Biochemist: The target is a gas vesicle protein from Mesorhizobium, with this sequence: MKHSVKDAREDPAEPYPRDAYLSTLVKFAEGNLEIGMTLFIRGTVIAGTMISGRKYFEELSRQMRSASIQGSSDPADLQDVLGRAMMDFADMYPKAGEESEPGSPPRSFLHLRNARIFQAANHLRSNGQLMRLRLDAVDGYFMGNIE

The starting design is a 69-residue minibinder: SEEKNKRFIEMLEVMFEQWAENPEMAEIFEKEGVDKMKKEFAEYAKKKGIEPVILQEFLEFLEEEDKMQ

Modelled complex:
Amino acid sequence: MKHSVKDAREDPAEPYPRDAYLSTLVKFAEGNLEIGMTLFIRGTVIAGTMISGRKYFEELSRQMRSASIQGSSDPADLQDVLGRAMMDFADMYPKAGEESEPGSPPRSFLHLRNARIFQAANHLRSNGQLMRLRLDAVDGYFMGNIE
Amino acid sequence: SEEKNKRFIEMLEVMFEQWAENPEMAEIFEKEGVDKMKKEFAEYAKKKGIEPVILQEFLEFLEEEDKMQ
């Protein structure tokens, strides 16, 4: 069943029309397709694999829970608390094959795995990172990871 | 699964090729839903010679995506 797109109020401050192509790519990534992407954002090139929001928060939760405690051996430390919170965010997304429920996160963001940032002559980080980006921040894109 | 993912990426490229040739298809997809876009895409893909098995697999994926909106 399609969700109503009626807005109680039009927002004249929206800067750009929605990009149907990018929105469609995000929709398919939420259906667990993993899509190599290269994005252009304010002169920066970001390349990675676009994944679902659910996968993003699940992987982030695991990273936080598996990290060494910064000078603390207490299992209830901040990283474990944050990891559980990230899993709560993941659970707001529908599982594969399930319909969206009220309160589902809006599709205003895209999520990347192993994202690398390229600025100047070399990328700023040597290893890929998880990234969450606003759709309206993307100046351009193409399918395919740079490498 | 990786092979299926790759095939679906290729089918997305075919779909975007259709949209480049007929820009109104993107609007139809957003406003009228997967059912009409699926029908138009199937006709386009058949004209492009896409193997029936690959096409059917992608159409089933589109149906599942409609559920997850």

How does it sit on the target?

Structural biologist: Every structure and binding change here is computed from modelled interfaces, and none is measured. Binder helices 1, 2 and 4 gather around a target helix bearing A20, Y21, T24 and F28. The binder's L12, M15, F29, F58, F61, L62 and E65 surround target F28, while its F16 and W19 lie against target Y21 and T24. Its N5, F8 and I9 meet the target's L33 to I35 stretch.

Biochemist: What happens with the binder mutant E32S/E65D?

Structural biologist: E32, in helix 2, has no lasting target contact. E65, in helix 4, rests on target F28 and hydrogen-bonds to the G31 backbone. Computed binding falls sharply from the start, and no reliable pose emerges. The shorter aspartate may reach those partners poorly, though the edits aren't separated.

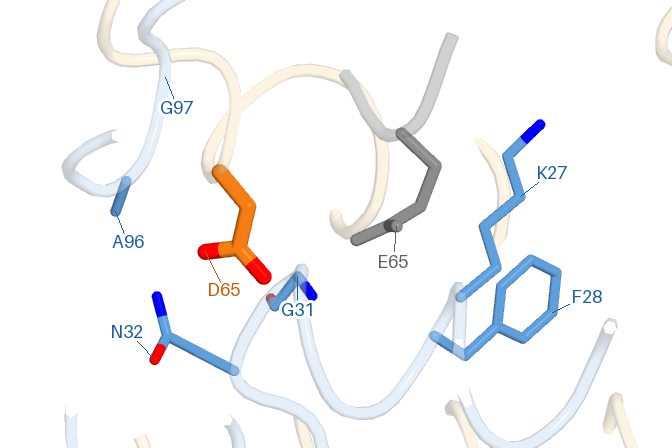
E65D overlaid on the earlier pose near target K27, F28 and G31, with the old side chain gray, the new one orange and target residues blue. In every panel, a dashed line is a polar contact in that particular model; the text goes by what most predictions agree on, which may be fewer bonds.

Biochemist: And W19F/M68K?

Structural biologist: W19, in helix 1, covers target A20, Y21 and T24. M68, in helix 4, touches target G31, and its backbone hydrogen-bonds to target S100. Predicted binding is reduced, and the binder's placement is uncertain. A smaller ring may cover the target helix less fully, but either edit could contribute.

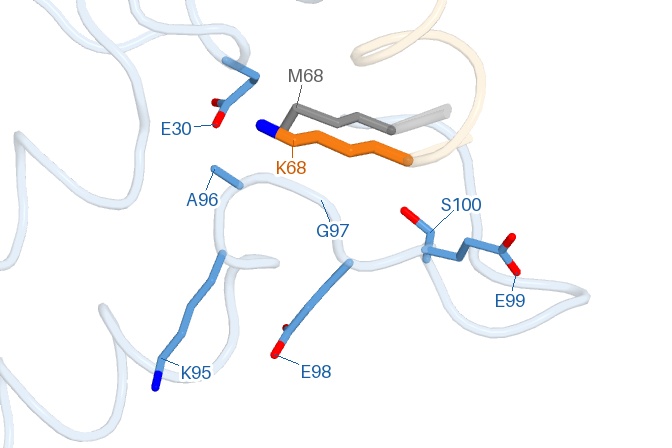
M68K beside target E30 and the loop from K95 to S100.

Biochemist: What about E32F/F58E?

Structural biologist: E32 has no steady partner, while F58, in helix 4, presses against target F28. The pair is predicted to destabilize the complex greatly, leaving no dependable pose. A likely cause is putting a carboxylate, which is costly to strip of water, into a hydrophobic cluster.

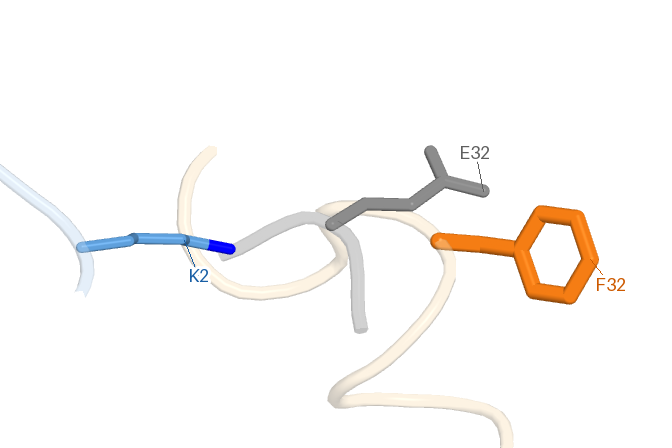
E32F overlaid on the earlier pose, with target K2.

Biochemist: How does A20D/M68K fare?

Structural biologist: The binder's A20, in helix 1, only grazes target Y21, and M68 meets target G31 and S100. Computed binding goes up greatly, making this the current lead. D20 hydrogen-bonds to target Y21 through both backbone and side chain, while K68 merely brushes target G31, G97, E98 and S100. Binder D66 gains a salt bridge to target K27, and binder Q69 loses its bond to target S100. The Y21 bonds plausibly help, but neither edit is isolated.

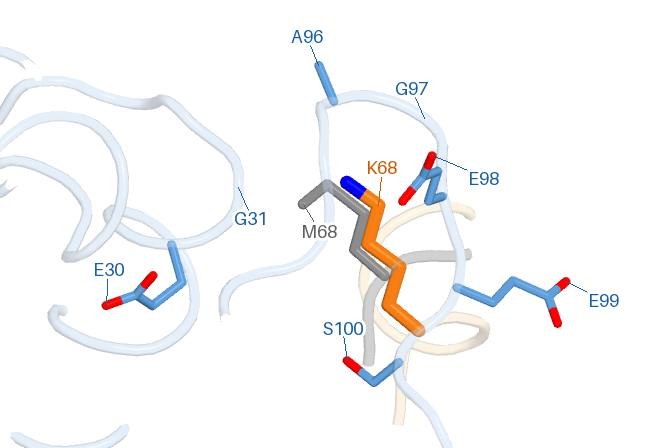
M68K near target G31, G97, E98 and S100.

Biochemist: With both edits carried forward, what does E30P do?

Structural biologist: The binder's E30, in helix 2, leans on target A20. Predicted binding drops steeply, with no trustworthy placement. Proline lacks the amide hydrogen that helices use, so it may distort helix 2 as well as remove the glutamate's contact.

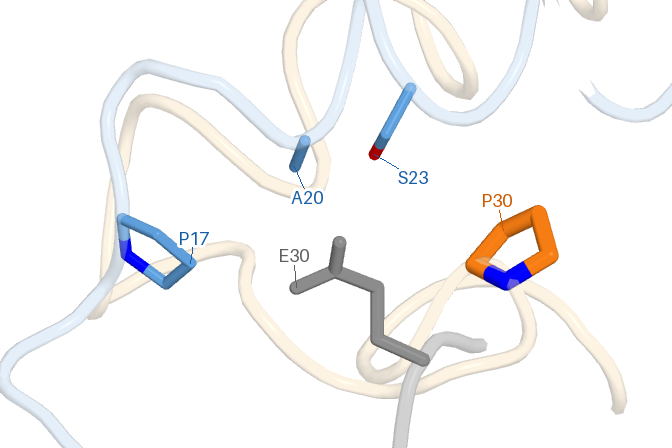
E30P overlaid on the earlier pose near target P17, A20 and S23.

Biochemist: And E13L/F16V?

Structural biologist: Both sit in helix 1. E13 touches target M143, and F16 spans target Y21, T24, L25 and M143. This mutant is predicted to destabilize the complex severely, and its pose is unresolved. Valine probably cannot fill the ring's space, though E13L may also cost something.

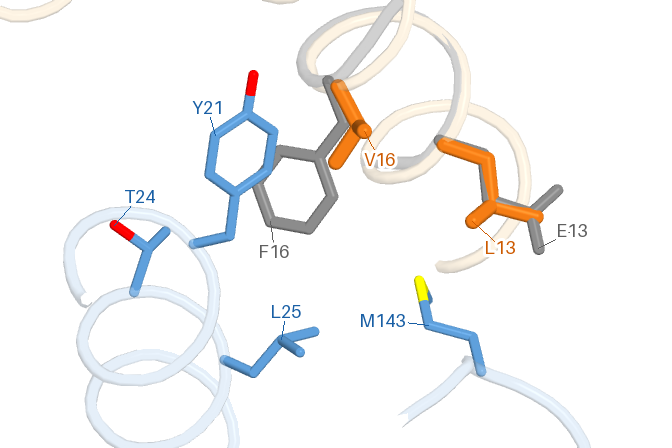
F16V and E13L overlaid on the earlier pose, with target Y21, T24, L25 and M143.

Biochemist: What about F16G alone?

Structural biologist: That replaces the same ring, with its four target partners. Computed binding goes far down, and no clear pose remains. Here the position is isolated: glycine probably leaves a cavity and makes the helix floppier.

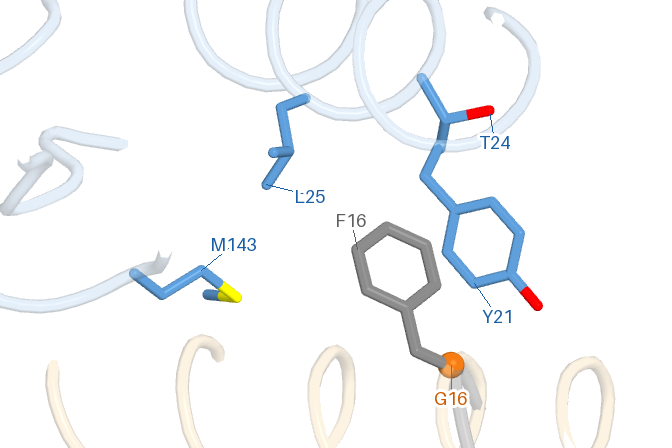
F16G overlaid on the earlier pose, facing target Y21, T24, L25 and M143.

Biochemist: How does D20N/F61Y compare?

Structural biologist: D20 hydrogen-bonds to target Y21, and F61, in helix 4, lies against target F28. Predicted binding is reduced. N20 and Y61 both keep those interactions, but binder L12 loses target L25, binder M15 loses target F28, and the salt bridge from binder D66 disappears. The added hydroxyl or the lost charge may shift the fit; contacts at the edited positions don't explain it.

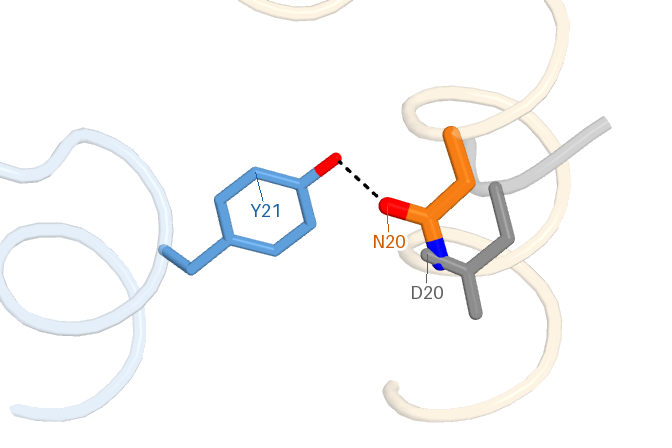
D20N beside target Y21.

Biochemist: And F8K/W19F?

Structural biologist: F8, in helix 1, sits on target L33, and W19 covers target A20, Y21 and T24. There is a large fall in computed binding, without a credible pose. Lysine's charge may suit the leucine poorly. Both mutants containing W19F fare badly, which casts suspicion on that edit without isolating it.

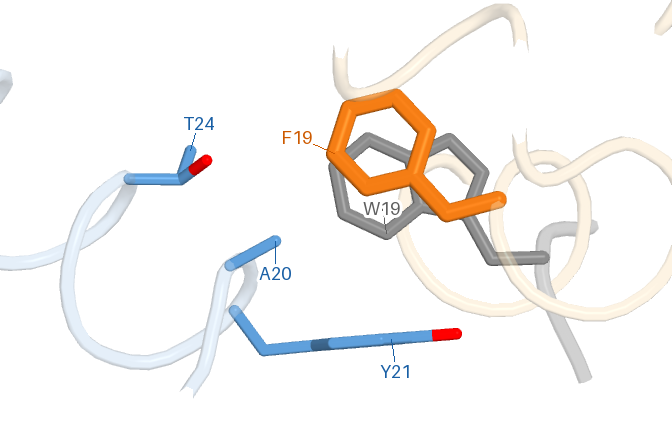
W19F against target A20, Y21 and T24.

Biochemist: What does F16A/K67H give?

Structural biologist: F16 fills the patch between target Y21 and M143, whereas K67, in helix 4, just skims target E99. Predicted binding is greatly reduced, and the placement is unreliable. Alanine favors helices, so lost ring packing looks like the common thread among the F16 mutants, although K67H could contribute.

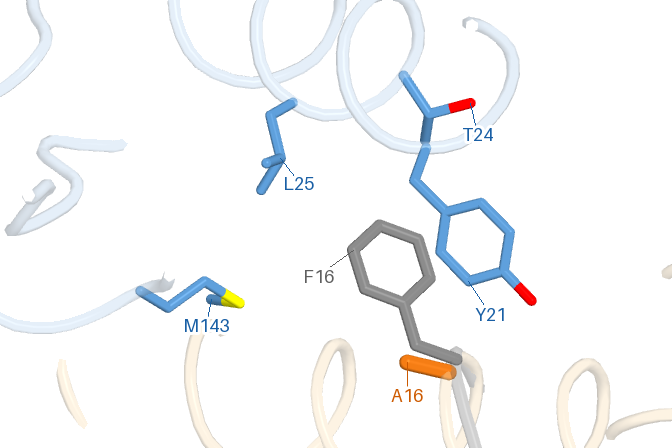
F16A overlaid on the earlier pose, with target Y21, T24, L25 and M143.

Biochemist: And N5R/D20V?

Structural biologist: N5, early in helix 1, touches target E34 and hydrogen-bonds to its backbone, while D20 bonds to target Y21. Together the edits are predicted to destabilize the complex heavily, with no settled pose. Valine's side chain cannot hydrogen-bond and arginine is much longer than asparagine, so both ends of the helix may lose anchors.

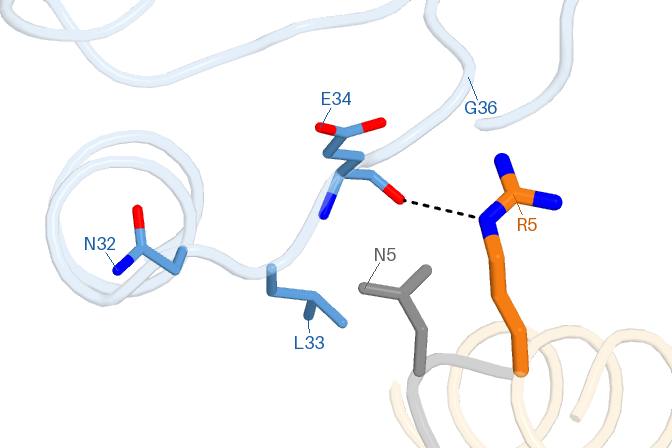
N5R near target N32, L33 and E34.

Biochemist: What about E65I?

Structural biologist: In the current lead, E65 only brushes target K27 and G31. Predicted binding is improved, so this mutant takes over. I65 packs against target F28, and binder N5 and F61 pick up target L33 and G31, respectively. Binder F29 loses target F28, and binder D66 loses its salt bridge. A nonpolar side chain seems to suit the edge of this cluster better than an acid.

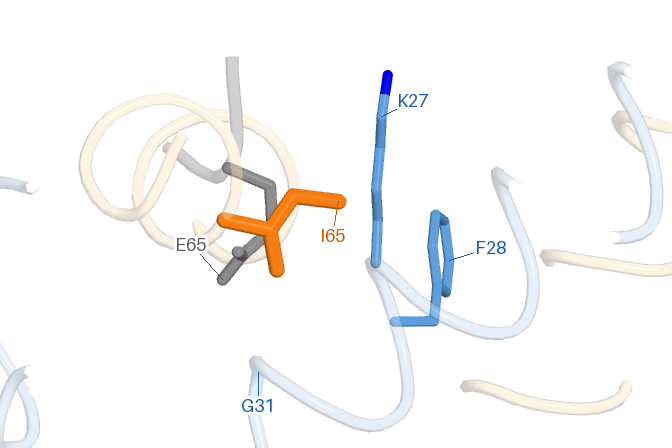
E65I beside target K27, F28 and G31.

Biochemist: With I65 kept, what does N5K do?

Structural biologist: N5 now touches target L33 and still bonds to the E34 backbone. Computed binding goes down. K5 retains the L33 contact but lacks the hydrogen bond, suggesting that the short amide's geometry matters.

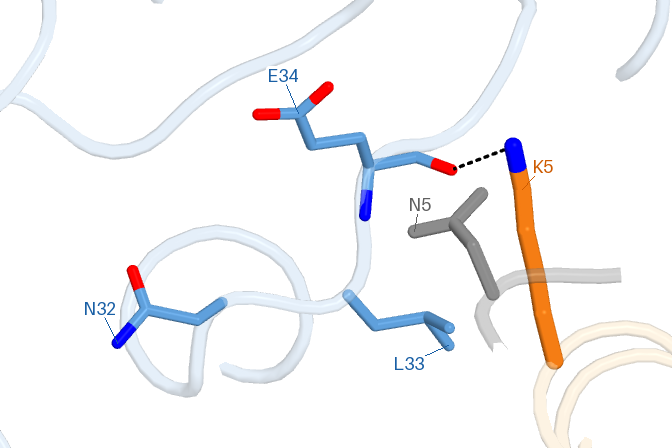
N5K beside target N32, L33 and E34.

Biochemist: And F29L/F61R?

Structural biologist: F29, in helix 2, lies on target T24 and K27, and F61 on target F28 and G31. Predicted binding is reduced by a wide margin. L29 keeps only K27, and R61 scarcely reaches target L33. Helix 1 gains contacts with target M143 and Y21, but its N5 and I9 lose target L33, and the bond to target E34 goes. Replacing both rings, one with a charge, may reseat the binder.

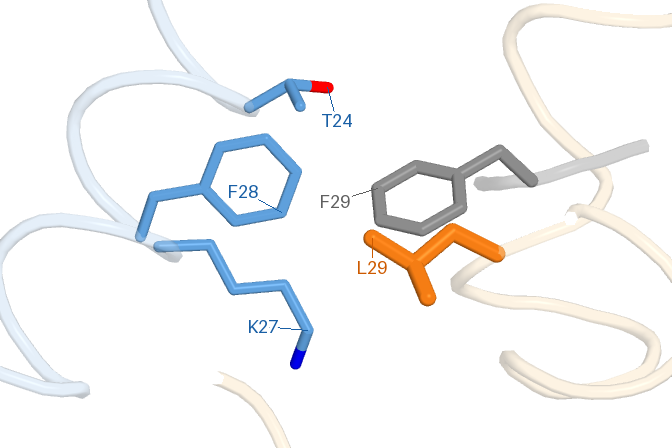
F29L near target T24, K27 and F28.

Biochemist: How about E30D/K31S?

Structural biologist: The binder's E30 touches target A20 and hydrogen-bonds to target S23, while its neighbor K31 has no stable partner. Computed binding is about level. D30 only grazes target R18 and K27, S31 stays free, and binder W19 loses target A20. Those contacts appear dispensable, which points to backbone distortion as proline's problem at position 30. The current lead stays.

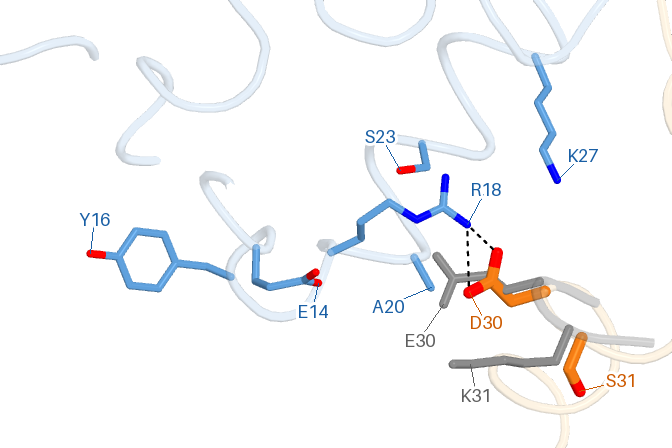
E30D and K31S, with target R18, A20, S23 and K27.

Biochemist: And K31S by itself?

Structural biologist: K31 makes no persistent contact with the target. Predicted binding is essentially unchanged, and the edit isn't kept. Serine finds no partner either, so this side chain probably contributes little to the interface.

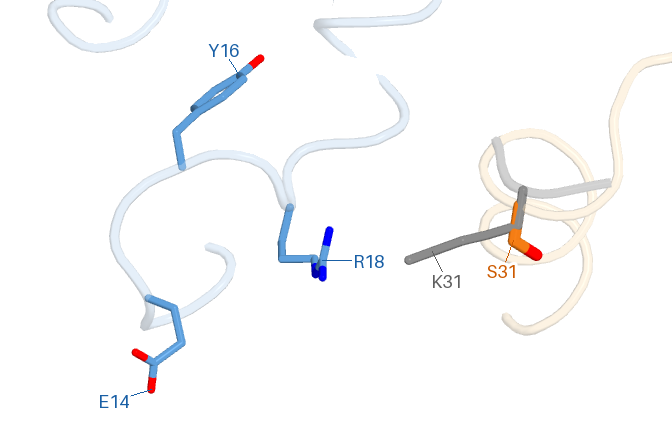
K31S, with target E14, Y16 and R18.

Biochemist: What happens with N5L?

Structural biologist: N5 meets target L33 and bonds to the E34 backbone. The edit is predicted to destabilize the complex strongly, and no convincing pose results. Leucine is close to asparagine in size but has no polar group, so the missing hydrogen bond is again a likely cause. The contacts don't explain why lysine does less harm.

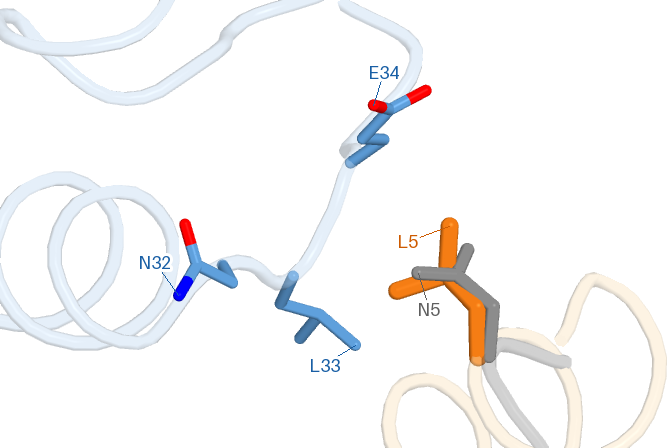
N5L overlaid on the earlier pose near target N32, L33 and E34.

Biochemist: And F8L/K68M?

Structural biologist: F8 rests on target L33, and K68 bonds through its backbone to target S100. Computed binding goes up, and this becomes the current lead. L8 keeps the L33 contact. M68, the starting residue again, lies against target E30, G31 and A96, with a backbone hydrogen bond to target R107. Methionine's broader packing may help, but the two edits' shares are unknown.

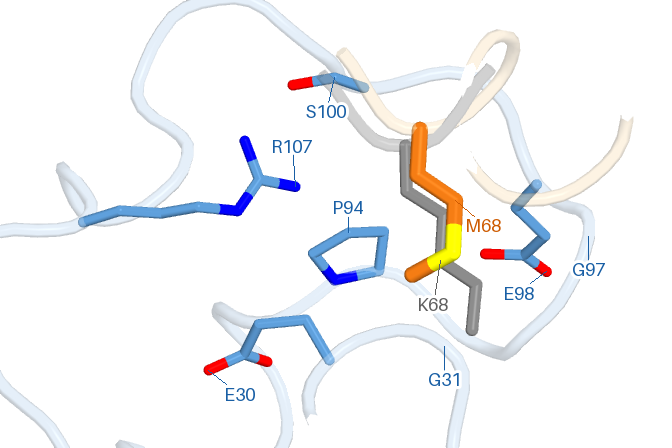
K68M among target E30, G31, S100 and R107.

Biochemist: Which design ranks highest overall?

Structural biologist: That one, which differs from the start by F8L/A20D/E65I: SEEKNKRLIEMLEVMFEQWDENPEMAEIFEKEGVDKMKKEFAEYAKKKGIEPVILQEFLEFLEEIDKMQ

Its predicted binding is greatly improved over the start, and its interface is modelled with confidence.

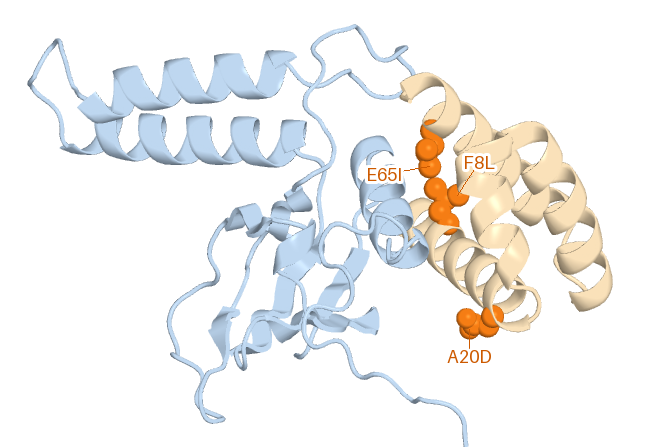
The whole final complex, with the target pale blue, the binder pale orange and the side chains from F8L/A20D/E65I as orange spheres.

Biochemist: So what does this target want from a binder?

Structural biologist: The predictions favor a hydrophobic cradle for target F28, built from binder L12, M15, F58, F61, L62 and I65. Further along the target helix, they favor large aromatics around Y21 and T24: the binder's F16 most clearly, and its W19 and F29 on the evidence of paired edits. Target L33 takes a nonpolar partner at binder position 8, where leucine suffices.

They also favor short polar side chains at both ends of helix 1, with N5 bonding to the target's E34 backbone and D20 to target Y21. Methionine fits binder position 68, while positions 30 and 31 tolerate aspartate and serine. They argue against shrinking binder F16, replacing N5, putting proline in helix 2, or bringing charge into the hydrophobic contacts at positions 8, 58 and 61.